The starting design is a nanobody modelled against a GPW/gp25 family protein from Moraxella. Its CDR1 loop rests on a helix of the target, CDR3 meets the target's strands, and CDR2 reaches both surfaces.

Target sequence: MISRHDGQVMSHIDQIRQSITDILTTPVGSRVMRRDYGSLLPELIDRPIDDVLILQAYSAIYTALLRWENRVIIEAISIGQVKQGILEVRLYAHLAEFGVDGVLDVGVALS

Starting binder sequence: QVQLVESGGGLVQPGRSLRLSCAASGYTVSLYETAWYRQAPGKQRELVASIFAIGPPLYADSVKGRFTISRDNGKNTVYLQMNSLKPEDTAVYYCNVDNSDYWGQGTQVTVSS

In silico complex, binder last:
Amino acid sequence: MISRHDGQVMSHIDQIRQSITDILTTPVGSRVMRRDYGSLLPELIDRPIDDVLILQAYSAIYTALLRWENRVIIEAISIGQVKQGILEVRLYAHLAEFGVDGVLDVGVALS
Amino acid sequence: QVQLVESGGGLVQPGRSLRLSCAASGYTVSLYETAWYRQAPGKQRELVASIFAIGPPLYADSVKGRFTISRDNGKNTVYLQMNSLKPEDTAVYYCNVDNSDYWGQGTQVTVSS
């Protein structure tokens, strides 16, 4: 698949990473044609970073990906340190269509 | 501030066991990935095992079935139980949180007859 921004042929794994990034950064209710698309993750903004926020982030990530990204089977989620309003998410996933396990890193702005 | 203190290394004969401890402060071990890495002389640091908030532990193929990662949330400590040790397990072992730049001095494990 060719990315519109740079015209390069993107790998299937890069397409999945872009899809995951779009899902996690799209507030639920923000798409006109698909109001339930996205995640609750953007709604966790402006709160102090504490254990409760991190627990809520895990729930938001898992439920959104389970619903909207069927090409991966999530085996584990790692959340990194939140820096400057960016939540680093590492996904350990099985990519069944391609027969491989993979690690996918996604940065999510929580502004 | 995040602090990680590794302990439990030593010199042991092949086939014996050791338990490594990673005492953590400044983060909650139940909510963040904690991992054990090892580095043998002249080699790159390699992942040995990870424990996650969500999901089963992950192990390098070379240690599956022999090593077990676990945690005690009350002590905020992560462990690596190393059974059936082999000479190729000889290395300095480090714990690390969420793939951060926080590295301690490590603990030496030497497996030699």

Residues are numbered sequentially along each chain, not by an antibody scheme. All structures and outcomes here are computed rather than measured, and may not reflect real binding. Each candidate makes substitutions in the current lead, the best binder so far.

Binder N99, in CDR3, hydrogen-bonds to target R90. What does N99D do to the interaction with the target?

Prediction: Nothing notable; the interaction holds, and the starting design remains the current lead. D99 makes no lasting contact, which suggests that the bond to target R90 contributes little.

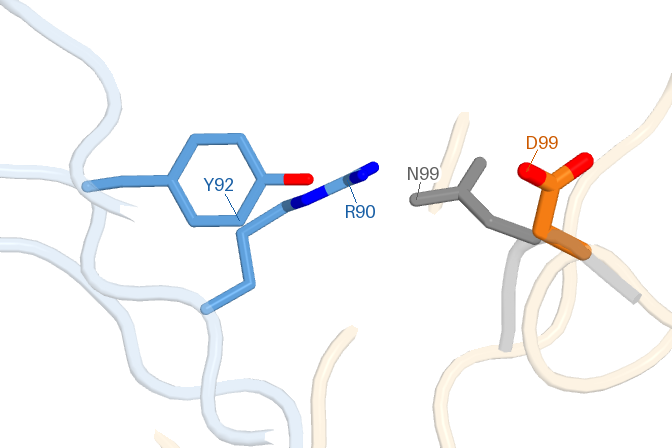
N99D near target R90 and Y92, with the old side chain gray, the new one orange and target residues blue. Dashes in these pictures mark polar contacts in a single prediction; some don't hold up in repeat predictions, and the text doesn't count them.

In CDR2, binder I54 rests against target Y58, and binder L58 against target Y92. Should we expect I54L with L58T to boost binding?

Prediction: No, expect a decline. The binder's placement becomes uncertain. Reshaping two hydrophobic contacts may spoil the fit, but neither substitution can be singled out.

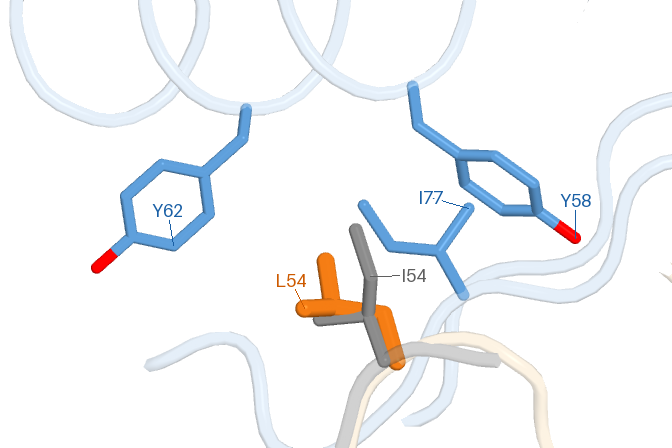
Binder I54L beside target Y58, Y62 and I77.

Binder F52, also in CDR2, lies against target A76 and Y92. How does F52L change affinity?

Prediction: It probably lowers it. No reliable bound arrangement emerges. Leucine is still hydrophobic, but may not cover the strand surface as a broad ring does.

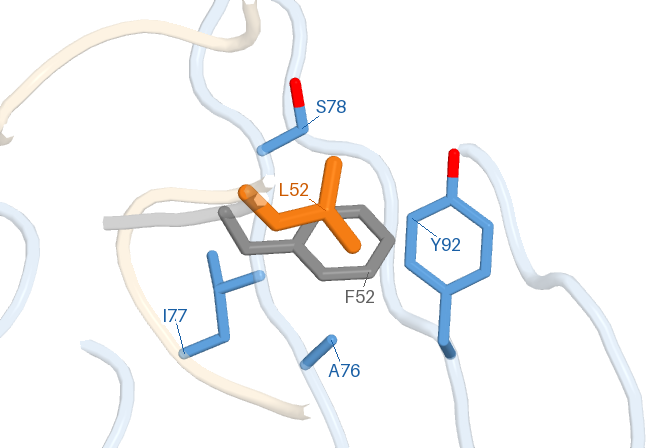
F52L with target A76, I77, S78 and Y92.

What happens to the interaction when F52G removes that side chain from target A76 and Y92 altogether?

Prediction: It loosens greatly. The placement is again uncertain. Glycine fares worse than leucine, consistent with a need for hydrophobic bulk here, and may also make the loop floppier.

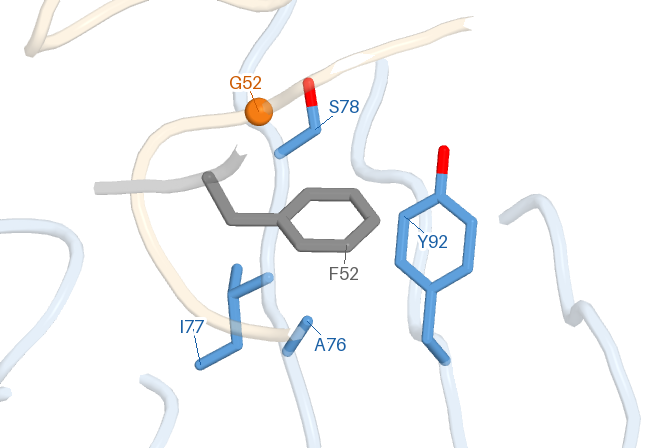
F52G with target A76, I77, S78 and Y92.

In CDR3, binder N99 bonds to target R90, while binder S100 has no stable partner. Should N99T with S100Y boost binding?

Prediction: Yes, a boost is likely, and this candidate becomes the current lead. Both new side chains press against target I49. T99 hydrogen-bonds to the backbone of target I79, and Y100 to that of target I49. Binder Y32 also gains hydrogen bonds to target D50 and D51. Covering a hydrophobic residue while pairing with nearby backbone plausibly helps, though the credit belongs to the pair.

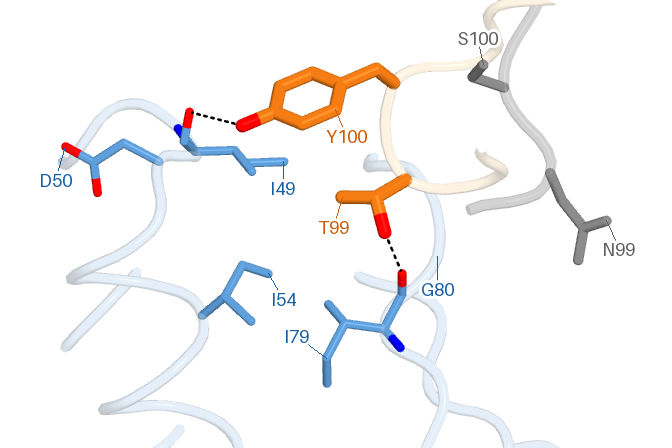
N99T and S100Y near target I49, D50, I54, I79 and G80, with the old binder laid onto the new pose.

Binder L31, in CDR1, touches target D51 and L55, and its backbone bonds to target Y58. Binder T99 contacts target I49 and I79. How does L31M with T99Q change affinity?

Prediction: It probably lowers it. M31 keeps leucine's contacts, but Q99 shifts to target G80 and Q81, and binder Y32 loses its new hydrogen bonds. Glutamine may be too long for threonine's niche, although a cost from M31 cannot be excluded.

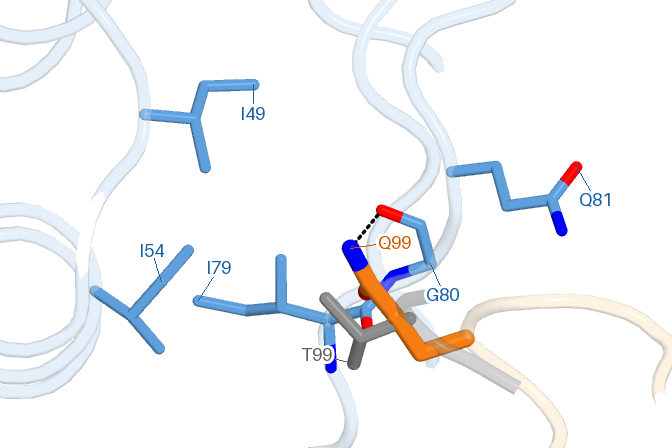
T99Q among target I49, I54, I79, G80 and Q81.

Binder T28, in CDR1, hydrogen-bonds to target D51. What does T28K do to the interaction?

Prediction: It holds about steady, so the current lead keeps T28. K28 forms a salt bridge with target D51, and binder D98 forms another with target R90, but binder Y32 loses its bonds to target D50 and D51. The gains and losses may cancel.

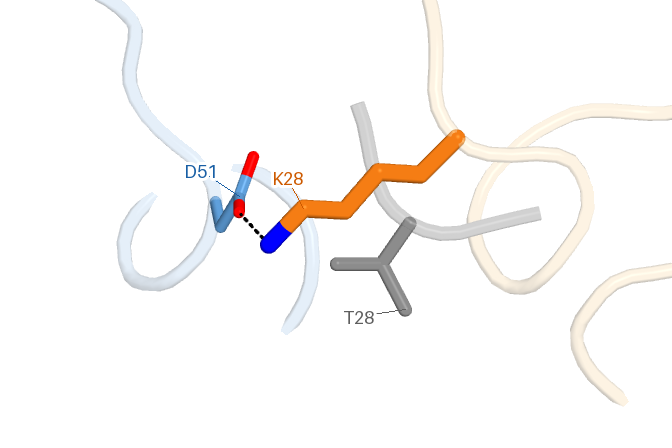
T28K beside target D51.

Binder A53, in CDR2, sits against target Y58. Should we expect A53S to boost binding?

Prediction: Yes, a gain is likely, and S53 joins the current lead. Serine adds a hydroxyl but touches the same tyrosine, so the contacts do not explain the improvement.

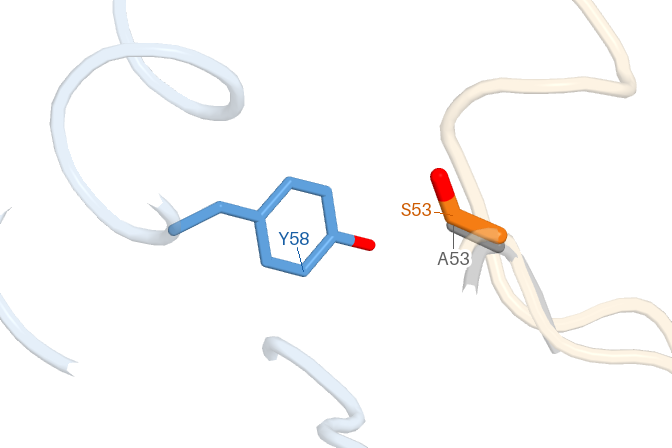
A53S beside target Y58.

Binder L58 now only grazes target Y92. How does L58G change affinity?

Prediction: It probably reduces it. G58 has no persistent contact with the target. Even light hydrophobic contact may matter, or glycine may leave this end of CDR2 too flexible.

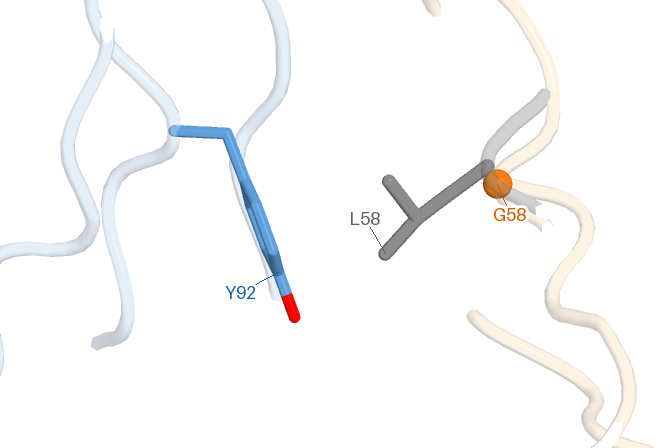
Binder L58G near target Y92.

Binder P56, in CDR2, just brushes target E75. What does P56R do to the interaction?

Prediction: It tightens it greatly, making this candidate the current lead. R56 forms a salt bridge with target E75 and lies against target Y92. Arginine seems to suit both, offering a positive tip to the acid and a long side chain to the ring. Elsewhere, binder E33 gains a salt bridge with target R90, and CDR1 adds contacts with target D51. Binder S53 eases off target Y58, and binder Y100 loses its hydrogen bond to target I49.

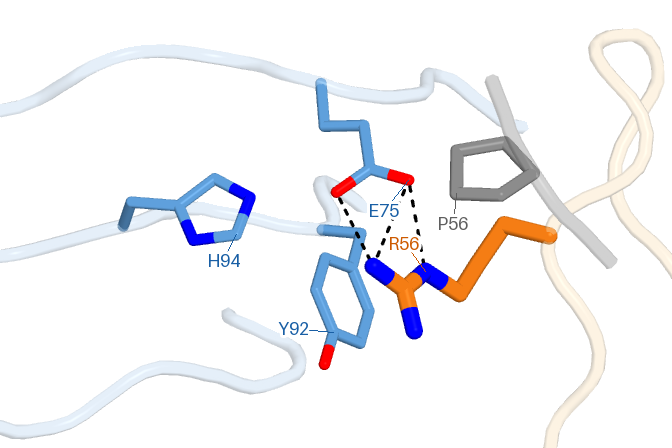
P56R with target E75, Y92 and H94.

Binder Y27, in CDR1, skims target D51, while binder R56 engages target E75 and Y92. Should Y27F with R56K boost binding?

Prediction: No, expect a decline. F27 still skims target D51. K56 stays against target Y92 but lacks the salt bridge, and binder I54 and L58 lose contact with target E75 and V103, respectively. Lysine's shorter reach could be responsible, as could the missing hydroxyl at binder position 27.

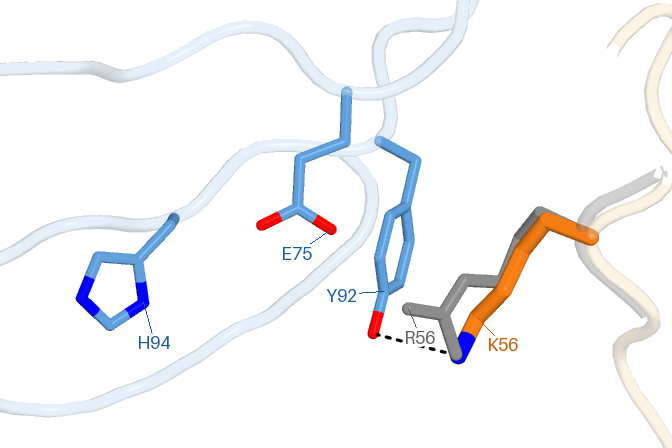
R56K with target E75, Y92 and H94.

Binder Y27 has only marginal contact with target D51, as does binder S53 with target Y58 and I77. How does Y27N with S53T change affinity?

Prediction: It probably lowers it sharply. N27 loses touch with the target, while T53 settles against target Y58. Binder T28 and Y32 each give up a hydrogen bond to target D51, and binder E33 loses its salt bridge to target R90 while bonding to target Y92. This suggests a disturbed CDR1, though either substitution could be the cause.

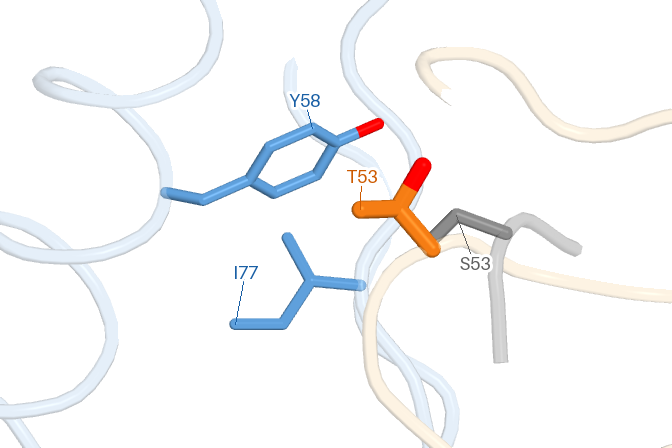
S53T beside target Y58 and I77.

Binder D98, in CDR3, hydrogen-bonds to target Q81 and sits near another negative charge, target E88. What does N in place of D, the substitution D98N, do to the interaction?

Prediction: Nothing notable, and D98 stays. N98 bonds to target S78, and binder T99 gains backbone bonds, but binder Y100 loses its packing against target I49 and binder D101 its bond to target Q81. Any relief from charge repulsion may be offset by those losses.

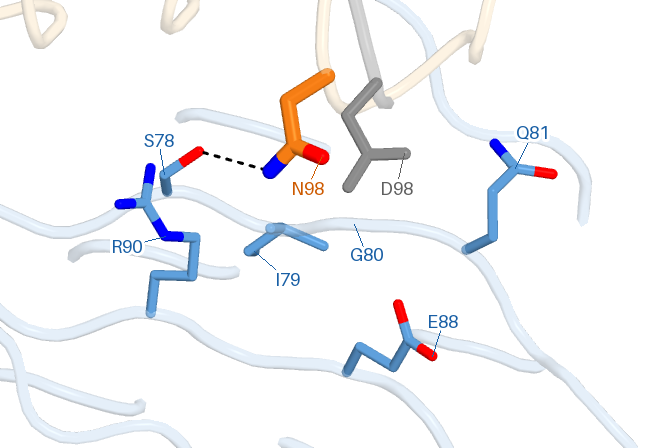
D98N among target S78, I79, G80, Q81, E88 and R90.

Binder Y27 hardly reaches target D51. Should we expect Y27L alone to boost binding?

Prediction: No, expect a steep decline. L27 makes the same faint contact, so the interface offers no explanation. The aromatic ring may support the shape of CDR1, which would also fit the large drop in the candidate carrying Y27N and the smaller one with Y27F.

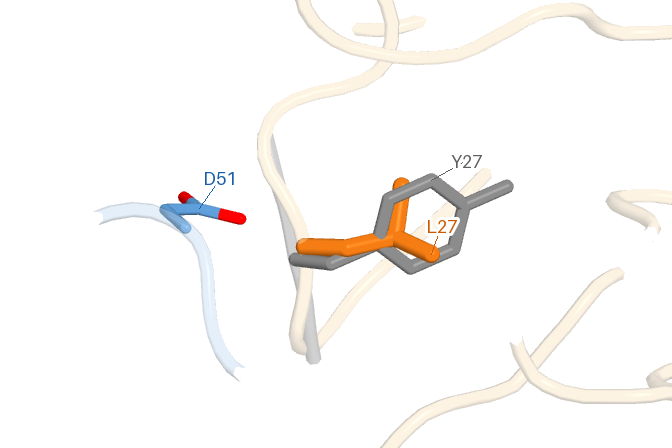
Y27L near target D51.

Binder R56 pairs with target E75 and leans on target Y92. How does R56Y change affinity?

Prediction: It probably lowers it. Y56 still meets target Y92 but cannot form the salt bridge, a likely reason for the drop. Binder F52 also trades target I77 for R90, and binder L58 leaves target Y92.

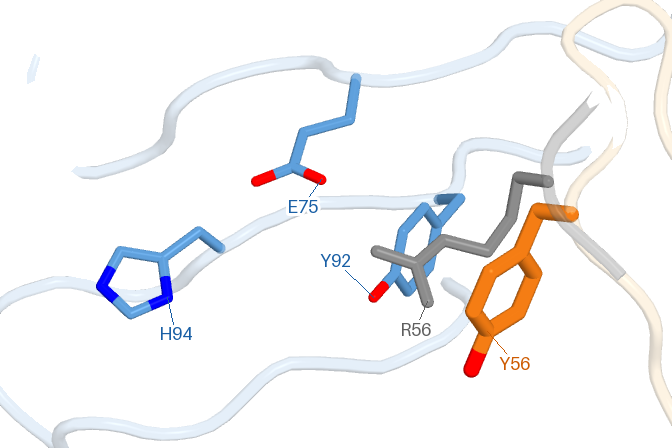
R56Y with target E75, Y92 and H94.

R56Q replaces the same arginine, against target E75 and Y92, with a neutral amide. What does it do to the interaction?

Prediction: It loosens it. Q56 keeps the contact with target Y92, but the salt bridge goes, as do the contacts of binder F52 with target I77 and binder L58 with target Y92. Lysine, tyrosine and glutamine all reach the ring without pairing with target E75, suggesting that arginine's advantage lies in doing both.

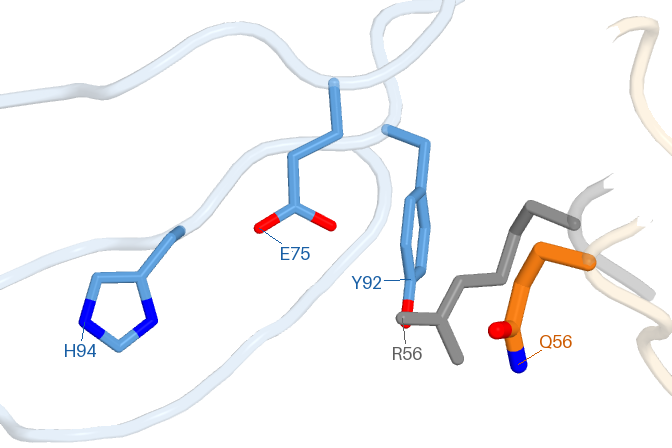
R56Q with target E75, Y92 and H94.

The best design overall carries A53S, P56R, N99T and S100Y. It is predicted to bind far better than the starting design, with a confidently modelled interface.

Final binder sequence: QVQLVESGGGLVQPGRSLRLSCAASGYTVSLYETAWYRQAPGKQRELVASIFSIGRPLYADSVKGRFTISRDNGKNTVYLQMNSLKPEDTAVYYCNVDTYDYWGQGTQVTVSS

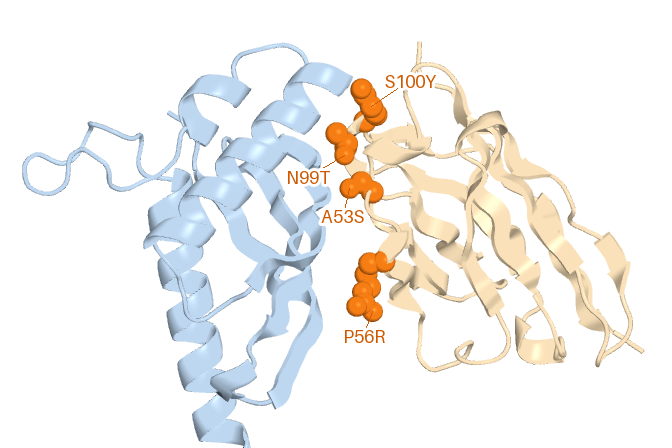
The whole final complex, with the target pale blue, the binder pale orange and side chains that differ from the start as orange spheres.

Along the target's strands, the predictions favor a binder with arginine at 56, reaching target E75 and Y92, and phenylalanine at 52, covering target A76, I77 and S78. Hydrophobic I54 and L58 on the binder extend this patch, and serine is preferred to alanine at 53 for reasons the contacts leave open. In CDR3, compact T99 and aromatic Y100 are favored as a pair around target I49, with the threonine bonding to the backbone of target I79.

On the helix, the favored design holds target D51 through hydrogen bonds from binder T28 and Y32, with binder L31 against target L55. Nearby, binder E33 pairs with target R90. Binder Y27 is best kept despite its scant contact.

The predictions argue against shrinking binder F52, placing glycine at 58, or replacing Y27 or R56. They also give little reward to charge matching alone: adding a salt bridge with T28K or removing a like charge with D98N leaves expected binding about the same.